# Shaping a minibinder for a cyclic nucleotide-binding domain protein

The surface in question lies mostly near the C-terminus of a cyclic nucleotide-binding domain protein from Burkholderiales, where a loop and neighbouring helices display several arginines among polar and small nonpolar side chains. An 80-residue minibinder covers it with its second and third helices. All structures and outcomes here are computed predictions, and none was measured in an assay.

Target sequence: MLSSTTDADRRAVLGIAAGFAPVSDADFAPLLQALEGRDLAAGEALLHAGQADAREFFVLSGLVRLSVGDAQGREVTLGFCAGPCVLPPSITRTRDGHSRIDATALEPSRVAGFDAALLTATMLRHPAVQRWGDAVLRGELLRKADREWQLAALPAAERLALLREAMPGLEQRVAHRLIASYLGVTPVTLSRLRRQLGT

Starting binder sequence: MIEEVERLIEKYTEKGKETGGDEKKLERVQYEFEDELLALLKRAQREGKVKDNEEFNYYYDYAQDKIFDELEEIYKEARR

Here is the predicted structure of the unmutated complex.
């Protein structure tokens, strides 16, 4: 259920935003004033594939899994968003105003978001917000390019090692079959890799 | 803590026997076990019964190895 945000929510959003580029409270104020919060139970979906989606989100706390269904209906893990962080920008996960992905909380989570059109309008009026939006998009582009390279060029053992560096503790938070899906290996292969690299 | 993990292994070994060795059903049993094991260890960590991630990994890996062996044996027995 969408709800109004607290001062703590707004401070958390600003803290996450500061990780990308400097922005003043004043420049961000239109976004903060429009911010809507939502609590998600474990297993609850934030987004369903095919759903109308025109929002940008911050994951303030918890853990959100991004996934798609293949032609056989099996879920393939695209990524994990462990708060505090951003959910990938809507442009990376939507087509024609509709989500291409599922986003599901794996733990109790709190998210906050605003309309993507409001972000665009704010960027047009405030150069610091424009630079911030560019920094977020650039960061996501680099992260996706690195993931593409890892899947194409690295052995699975090295991909697991890099995942451990990027997301320490994930193996104690997430069922390993979902991590295996993210790494592009079977659960049996993941078990073997974990023994090889140590736990 | 080990007693709770062993009880969970016993529960899902029995569920595995109930499948008659069917491969799809055994896979579902293994996934259900993993979900319940994760929930058990997360709760134990919140309650202080599991003190750190090293101990978490020990129990998780121990339990997964045990259930894998039990379900593999059930699979093999069904084909003898």
């Amino acid at each position: 259920m969408l709800s109004s945000t607290t001062d703590a929510d707004r401070r958390a959003v600003l803290g996450i935003a500061a990780g990308f580029a400097p922005v003043s409270d004043a420049d961000f104020a239109p976004l903060l004033q429009a911010l809507e919060g939502r609590d998600l139970a474990a297993g609850e979906a934030l987004l369903h594939a095919g759903q109308a989606d025109a929002r940008e989100f911050f994951v303030l706390s918890g853990l959100v899994r991004l996934s798609v269904g293949d032609a056989q209906g099996r879920e393939v893990t695209l990524g994990f968003c462990a708060g505090p962080c951003v959910l990938p920008p809507s442009i990376t996960r939507t087509r024609d105003g509709h989500s291409r992905i599922d986003a599901t909380a794996l733990e109790p989570s709190r998210v906050a978001g605003f309309d993507a059109a409001l972000l665009t309008a704010t960027m047009l009026r405030h150069p610091a917000v424009q630079r911030w939006g560019d920094a977020v998009l650039r960061g996501e582009l680099l992260r996706k390019a690195d993931r593409e390279w890892q899947l194409a060029a690295l052995p699975a053992a090295e991909r697991l090692a890099l995942l451990r560096e990027a997301m320490p503790g994930l193996e104690q938070r997430v069922a390993h079959r979902l991590i295996a899906s993210y790494l592009g290996v079977t659960p049996v292969t993941l078990s073997r890799l974990r023994r090889q690299l140590g736990t | 803590m080990i007693e709770e993990v062993e009880r969970l292994i016993e529960k899902y070994t029995e569920k595995g026997k109930e499948t008659g060795g069917d491969e799809k059903k055994l896979e579902r049993v293994q996934y259900e076990f993993e979900d319940e094991l994760l929930a058990l260890l997360k709760r134990a960590q919140r309650e202080g019964k599991v003190k750190d991630n090293e101990e978490f990994n020990y129990y998780y890996d121990y339990a997964q190895d045990k259930i894998f062996d039990e379900l593999e044996e059930i699979y093999k027995e069904a084909r003898r």

Each step tests replacements in the working design, meaning the best binder so far, and is judged against it. Residues belong to the binder unless identified as the target's.

## Step 1

What does p.Asn57Ser do in helix 3? The modelled interface improves greatly. Like asparagine, serine hydrogen-bonds to target Gln172 and touches target Thr199, but it also hydrogen-bonds to target Arg194. Elsewhere, Asp65 gains a hydrogen bond to target Ser191. The richer polar network probably explains the gain, and Ser57 joins the working design.

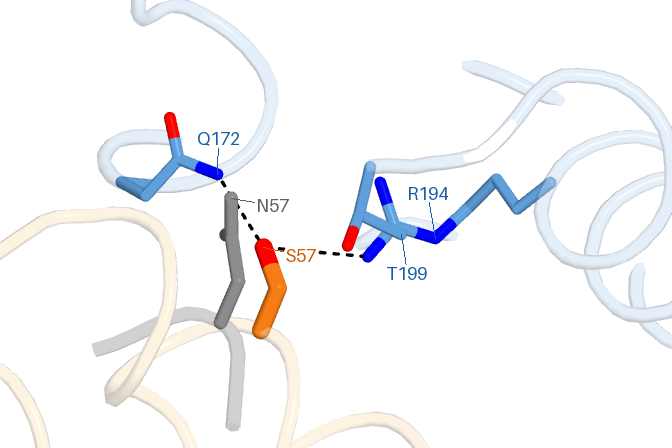
The p.Asn57Ser site with target Gln172, Arg194 and Thr199, showing the old side chain in gray, the new in orange and target residues in blue. These views use one predicted model apiece and draw its polar contacts as dashes; the text counts only contacts that most of the models share.

## Step 2

How does helix 2 respond to p.Gln30Glu + p.Tyr31Asn + p.Leu38Phe? The predicted effect is strongly negative, with no reliable placement of the binder. Gln30 had no steady partner, Tyr31 lay against target Arg177, and Leu38 rested on target Arg173, Val174 and Ala175. No single replacement can be blamed, and the set is discarded.

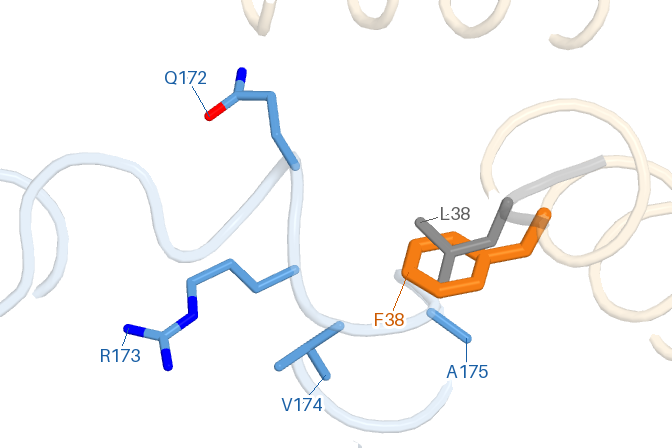
The p.Leu38Phe site with target Gln172, Arg173, Val174 and Ala175.

## Step 3

What follows from p.Lys42Tyr, further along helix 2? The modelled interface deteriorates sharply, and the pose becomes uncertain. Lysine formed a salt bridge with target Glu107 and a hydrogen bond to the backbone of target Arg173. A rigid, neutral ring is probably a poor substitute for that flexible reach, so Lys42 stays.

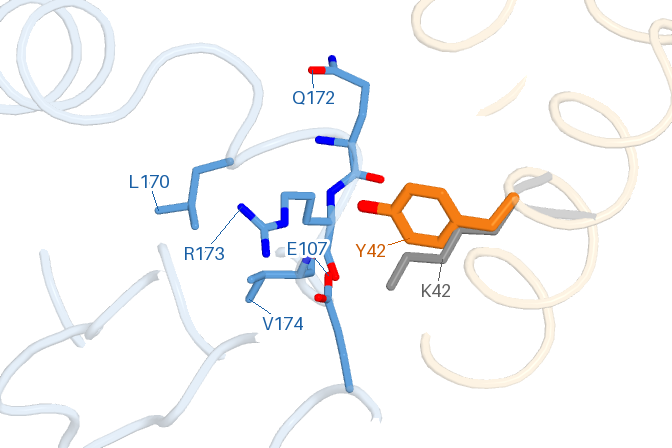
The p.Lys42Tyr variant overlaid on the earlier pose, near target Glu107, Gln172 and Arg173.

## Step 4

What happens with p.Asp61Trp in helix 3? The predicted effect is heavily negative, leaving no trustworthy arrangement. Aspartate paired with target Arg194. Tryptophan cannot accept hydrogen bonds from arginine in the same way, and its bulk may crowd this polar spot. It is rejected.

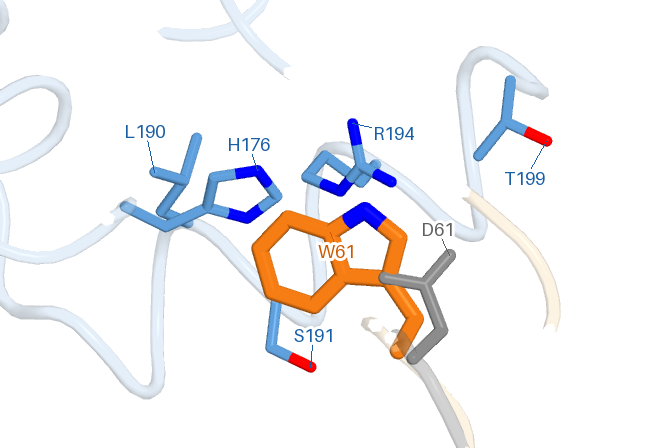
The p.Asp61Trp variant overlaid on the earlier pose, near target His176, Ser191 and Arg194.

## Step 5

How does p.Glu34Arg + p.Asp35Leu + p.Phe68Leu fare across both helices? The modelled interface deteriorates badly and has no dependable pose. Both acids formed salt bridges with target Arg177, while Phe68 covered target Pro187 and Val188. Putting a positive charge beside that arginine could repel it, though the smaller side chain at 68 may also contribute. Nothing is kept.

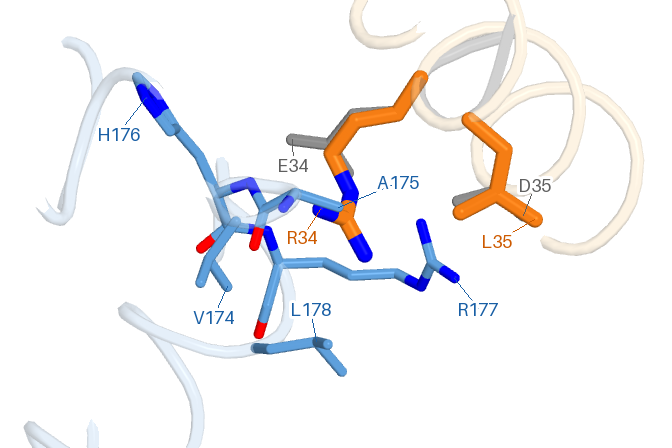
The p.Glu34Arg + p.Asp35Leu sites overlaid on the earlier pose, near target Ala175, His176 and Arg177.

## Step 6

What does p.Asn53Asp change in helix 3? Its predicted effect is strongly negative. Either side chain rests against target Gln172, although Phe68 now loses touch with target Pro187. These contacts hardly explain so large a drop from swapping an amide for an acid. Asn53 remains.

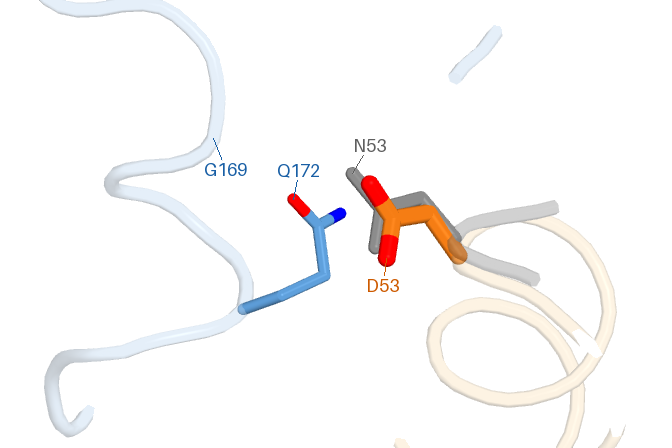
The p.Asn53Asp site with target Gly169 and Gln172.

## Step 7

Where does p.Glu34Asp + p.Leu38Phe + p.Gln64Asn lead? The modelled interface improves. Asp34 gives up glutamate's salt bridge with target Arg177 but keeps the hydrogen bonds to the backbone of target His176 and Arg177. Phe38 covers the same stretch of target loop as leucine, and Asn64 only grazes the target, where glutamine had no steady contact.

Gln30 and Tyr31 now reach target Pro187, and Asp35 leans on target Arg177, while Lys42 lets go of target Arg173 and Tyr31 loses a backbone hydrogen bond. Helix 2 may have settled differently. The credit cannot be divided, and all three replacements are carried forward.

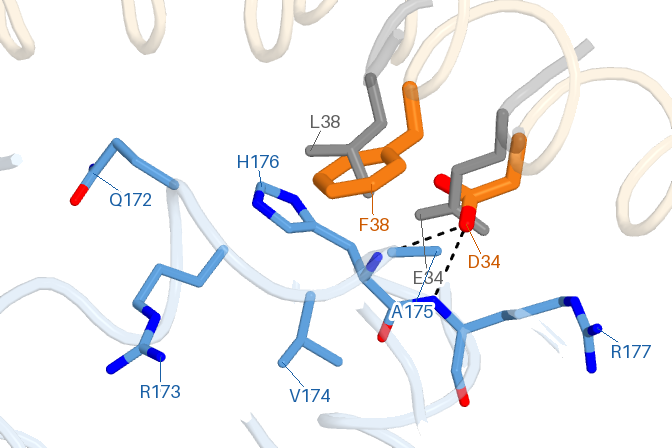
The p.Glu34Asp + p.Leu38Phe sites with target Arg173, Val174, Ala175, His176 and Arg177.

## Step 8

What comes of p.Gln30Met + p.Tyr31Asp + p.Asp34Glu in helix 2? The predicted effect is severely negative, and the binder has no credible position. Gln30 and Tyr31 touched target Pro187, and Asp34 held the target backbone. Acids might seem suited to nearby target Arg177, but charge alone evidently does not secure a fit. The set is dropped.

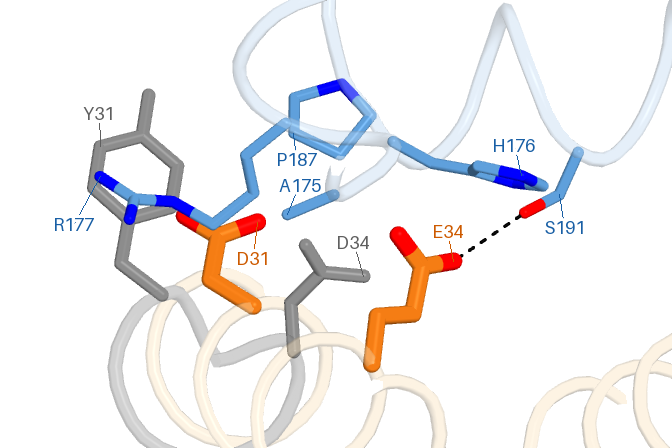
The p.Asp34Glu + p.Tyr31Asp sites with target His176, Arg177 and Pro187.

## Step 9

And p.Glu14Lys + p.Gln30Gly + p.Asp34Glu? The modelled interface deteriorates greatly, with no convincing pose. Glu14, in helix 1, had no lasting target contact. Glycine removes the side chain that met target Pro187 and tends to loosen helices, while glutamate lengthens the side chain holding the target backbone. Either could matter, and the working design stands.

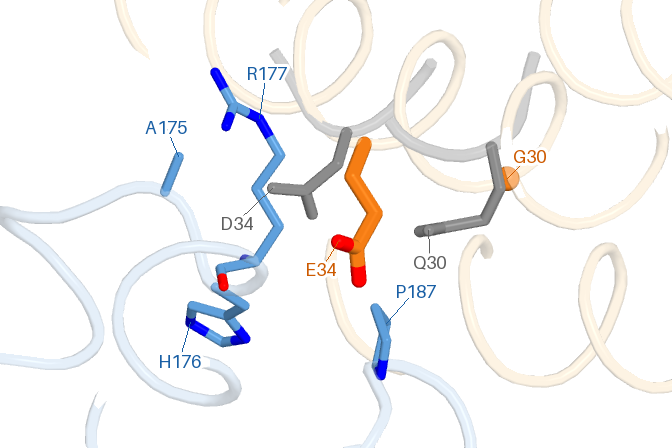
The p.Asp34Glu + p.Gln30Gly sites with target His176, Arg177 and Pro187.

## Step 10

How does p.Tyr31His + p.Asp34Glu + p.Asp35Ala perform? The predicted effect is strongly negative, and placement is again unreliable. All three original residues touched target Arg177, and alanine cannot maintain Asp35's salt bridge. Steps 8 to 10 share Glu34, which casts suspicion on it, but it never changes alone and earlier designs accommodated it. These replacements are set aside.

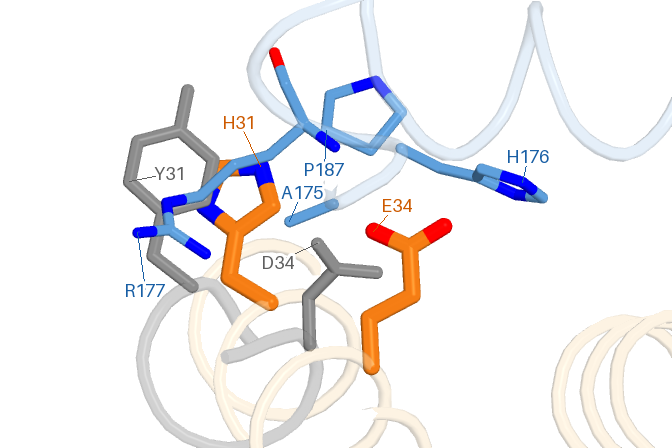
The p.Asp34Glu + p.Tyr31His sites with target His176, Arg177 and Pro187.

## Step 11

What does p.Phe38Arg do in helix 2? The modelled interface deteriorates steeply and loses any well-defined pose. Phenylalanine, like leucine before it, laid a nonpolar surface over target Arg173, Val174 and Ala175. A charged side chain probably suits that patch poorly, especially beside another arginine. Phe38 is retained.

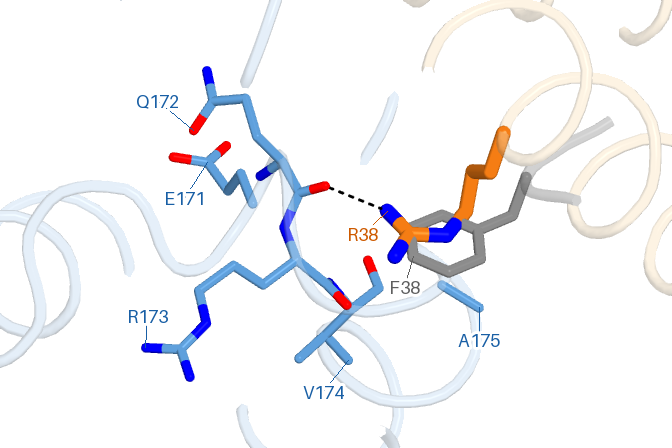
The p.Phe38Arg site with target Arg173, Val174 and Ala175.

## Step 12

What about p.Tyr31Asn on its own? The predicted effect is positive. Asparagine still rests on target Arg177, although neither it nor Gln30 maintains the contact with target Pro187. The contacts do not explain the gain, but they suggest the ring is dispensable. Asn31 enters the working design. Both it and Phe38 appeared in step 2, so a losing combination can contain usable parts.

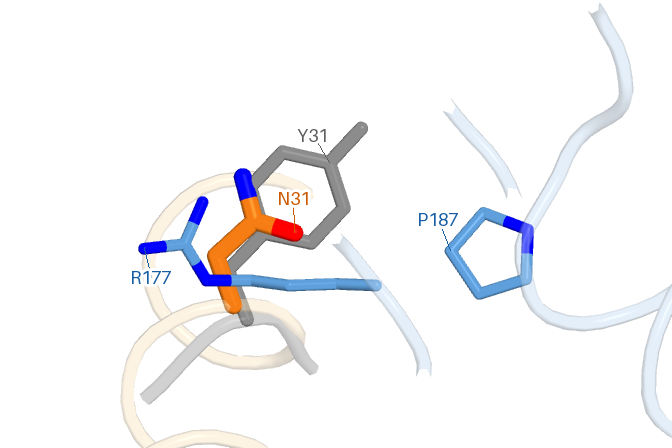
The p.Tyr31Asn site with target Arg177 and Pro187.

## Step 13

How does p.Asn31Lys compare? The modelled interface deteriorates dramatically, leaving the pose in doubt. Lysine brings a positive charge to where neutral asparagine met target Arg177, so repulsion is a plausible cause. Asn31 stays.

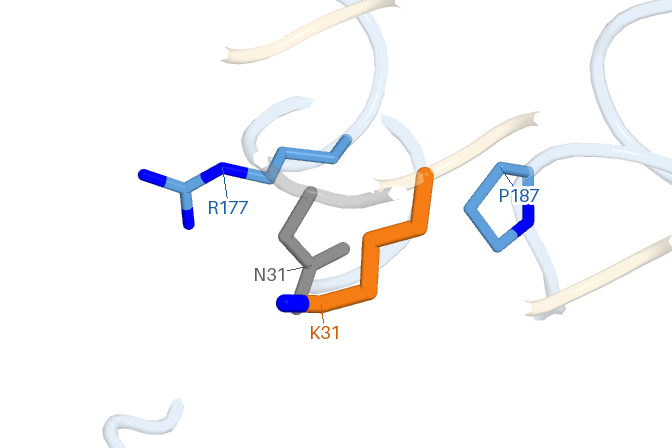
The p.Asn31Lys site with target Arg177 and Pro187.

## Step 14

What results from p.Lys24Arg + p.Gln30Glu + p.Lys42Arg in helix 2? The predicted effect is strongly negative. Yet position 24 still has no steady partner, position 30 still skims target Pro187 and Val188, and Arg42 copies lysine's hydrogen bond to the backbone of target Gln172. The contacts leave the loss unexplained. Glu30 also featured in step 2, but is never isolated. The set is rejected.

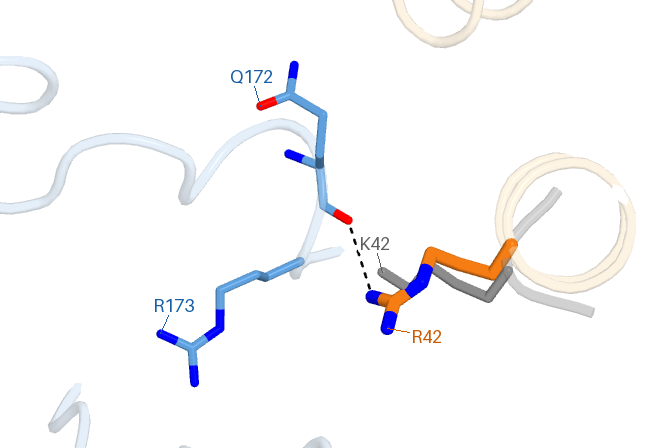
The p.Lys42Arg site with target Gln172 and Arg173.

## Step 15

What does p.Lys76Glu do near the end of helix 3? The modelled interface is essentially unchanged. Neither side chain steadily contacts the target, which probably explains why reversing the charge matters little. The working design keeps Lys76.

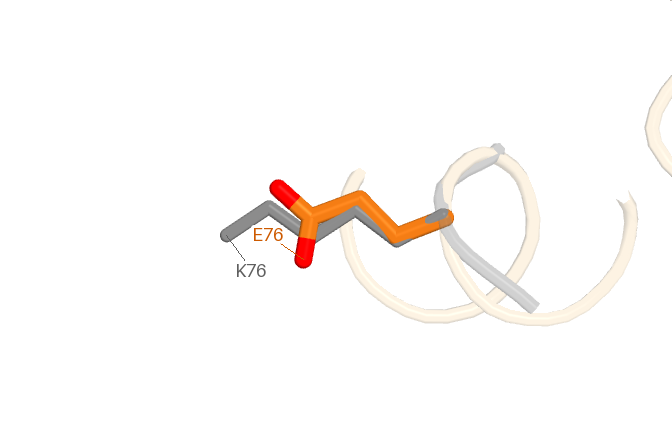
The p.Lys76Glu site, with no target residue close enough to draw.

## Step 16

How does helix 3 take p.Asp61Gln + p.Asn64Ser + p.Asp65Glu? The modelled interface improves. Gln61 trades aspartate's salt bridge with target Arg194 for hydrogen bonds to that arginine and to target Ser191, including its backbone, and also touches target Thr199. Glu65 preserves the salt bridge with target Arg195, while Ser64 gives up a faint contact with target His176. An amide both donates and accepts hydrogen bonds, which may help at 61, but only the combination is tested. All three are adopted.

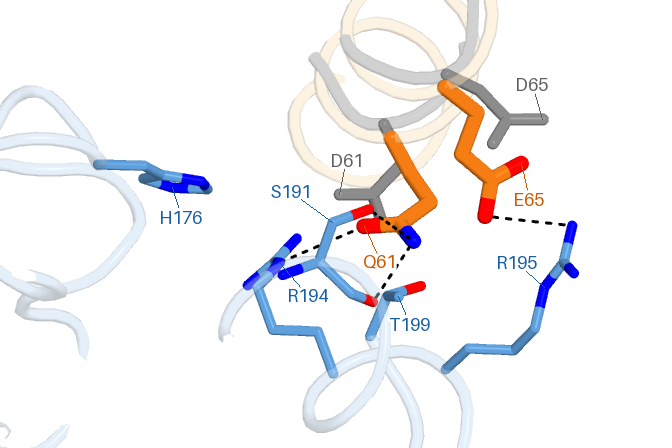
The p.Asp61Gln + p.Asp65Glu sites with target Ser191, Arg194, Arg195 and Thr199.

## Step 17

What does p.Ser57Asp bring to helix 3? The predicted effect is about neutral. Aspartate keeps serine's contacts with target Gln172 and Thr199 and adds a salt bridge with target Arg194. Meanwhile, Gln61 loses its hold on target Arg194 and Thr199, so the neighbours may be competing for the same partners. Ser57 stays.

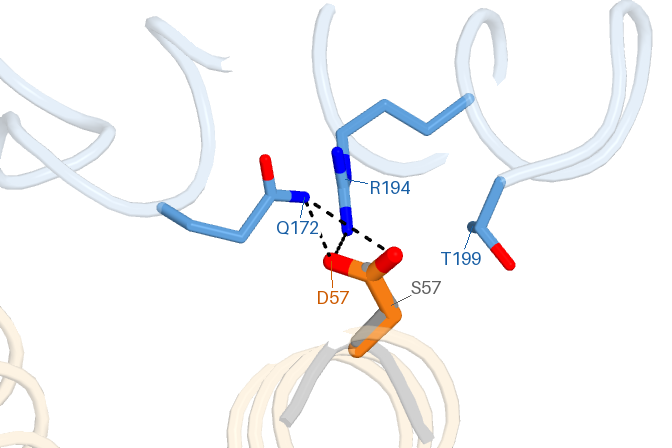
The p.Ser57Asp site with target Gln172, Arg194 and Thr199.

## What this target wants

The best design comes from step 16. Its predicted interface is confidently placed and far better than the starting one.

Final binder sequence: MIEEVERLIEKYTEKGKETGGDEKKLERVQNEFDDELFALLKRAQREGKVKDNEEFSYYYQYASEKIFDELEEIYKEARR

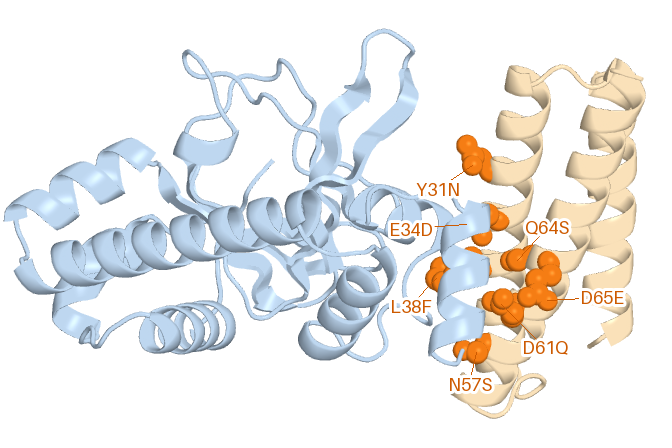
The final complex, with the target pale blue, the binder pale orange and side chains that differ from the start as orange spheres.

On helix 2, the predictions favor neutral Asn31 and acidic Asp34 and Asp35 around target Arg177, with Asp34 holding the target backbone. Position 38 needs a nonpolar side chain over target residues 173 to 175, and Lys42 reaches the backbone of target Gln172. Glu27, never varied, pairs with target Arg74.

On helix 3, they favor hydrogen-bonding side chains: Ser57, or about equally aspartate, toward target Gln172, and Gln61 toward target Ser191 and Arg194. An acid at 65 pairs with target Arg195. Asn53 and Phe56 rest on target Gln172, Tyr60 meets target His176, and Phe68 covers target Pro187 and Val188.

The predictions argue against positive charge at 31 or 38, tyrosine at 42, aspartate at 53 and tryptophan at 61. Stripping the acids from 34 and 35 and placing glutamate at 30 also look risky, though that evidence comes only from combined replacements.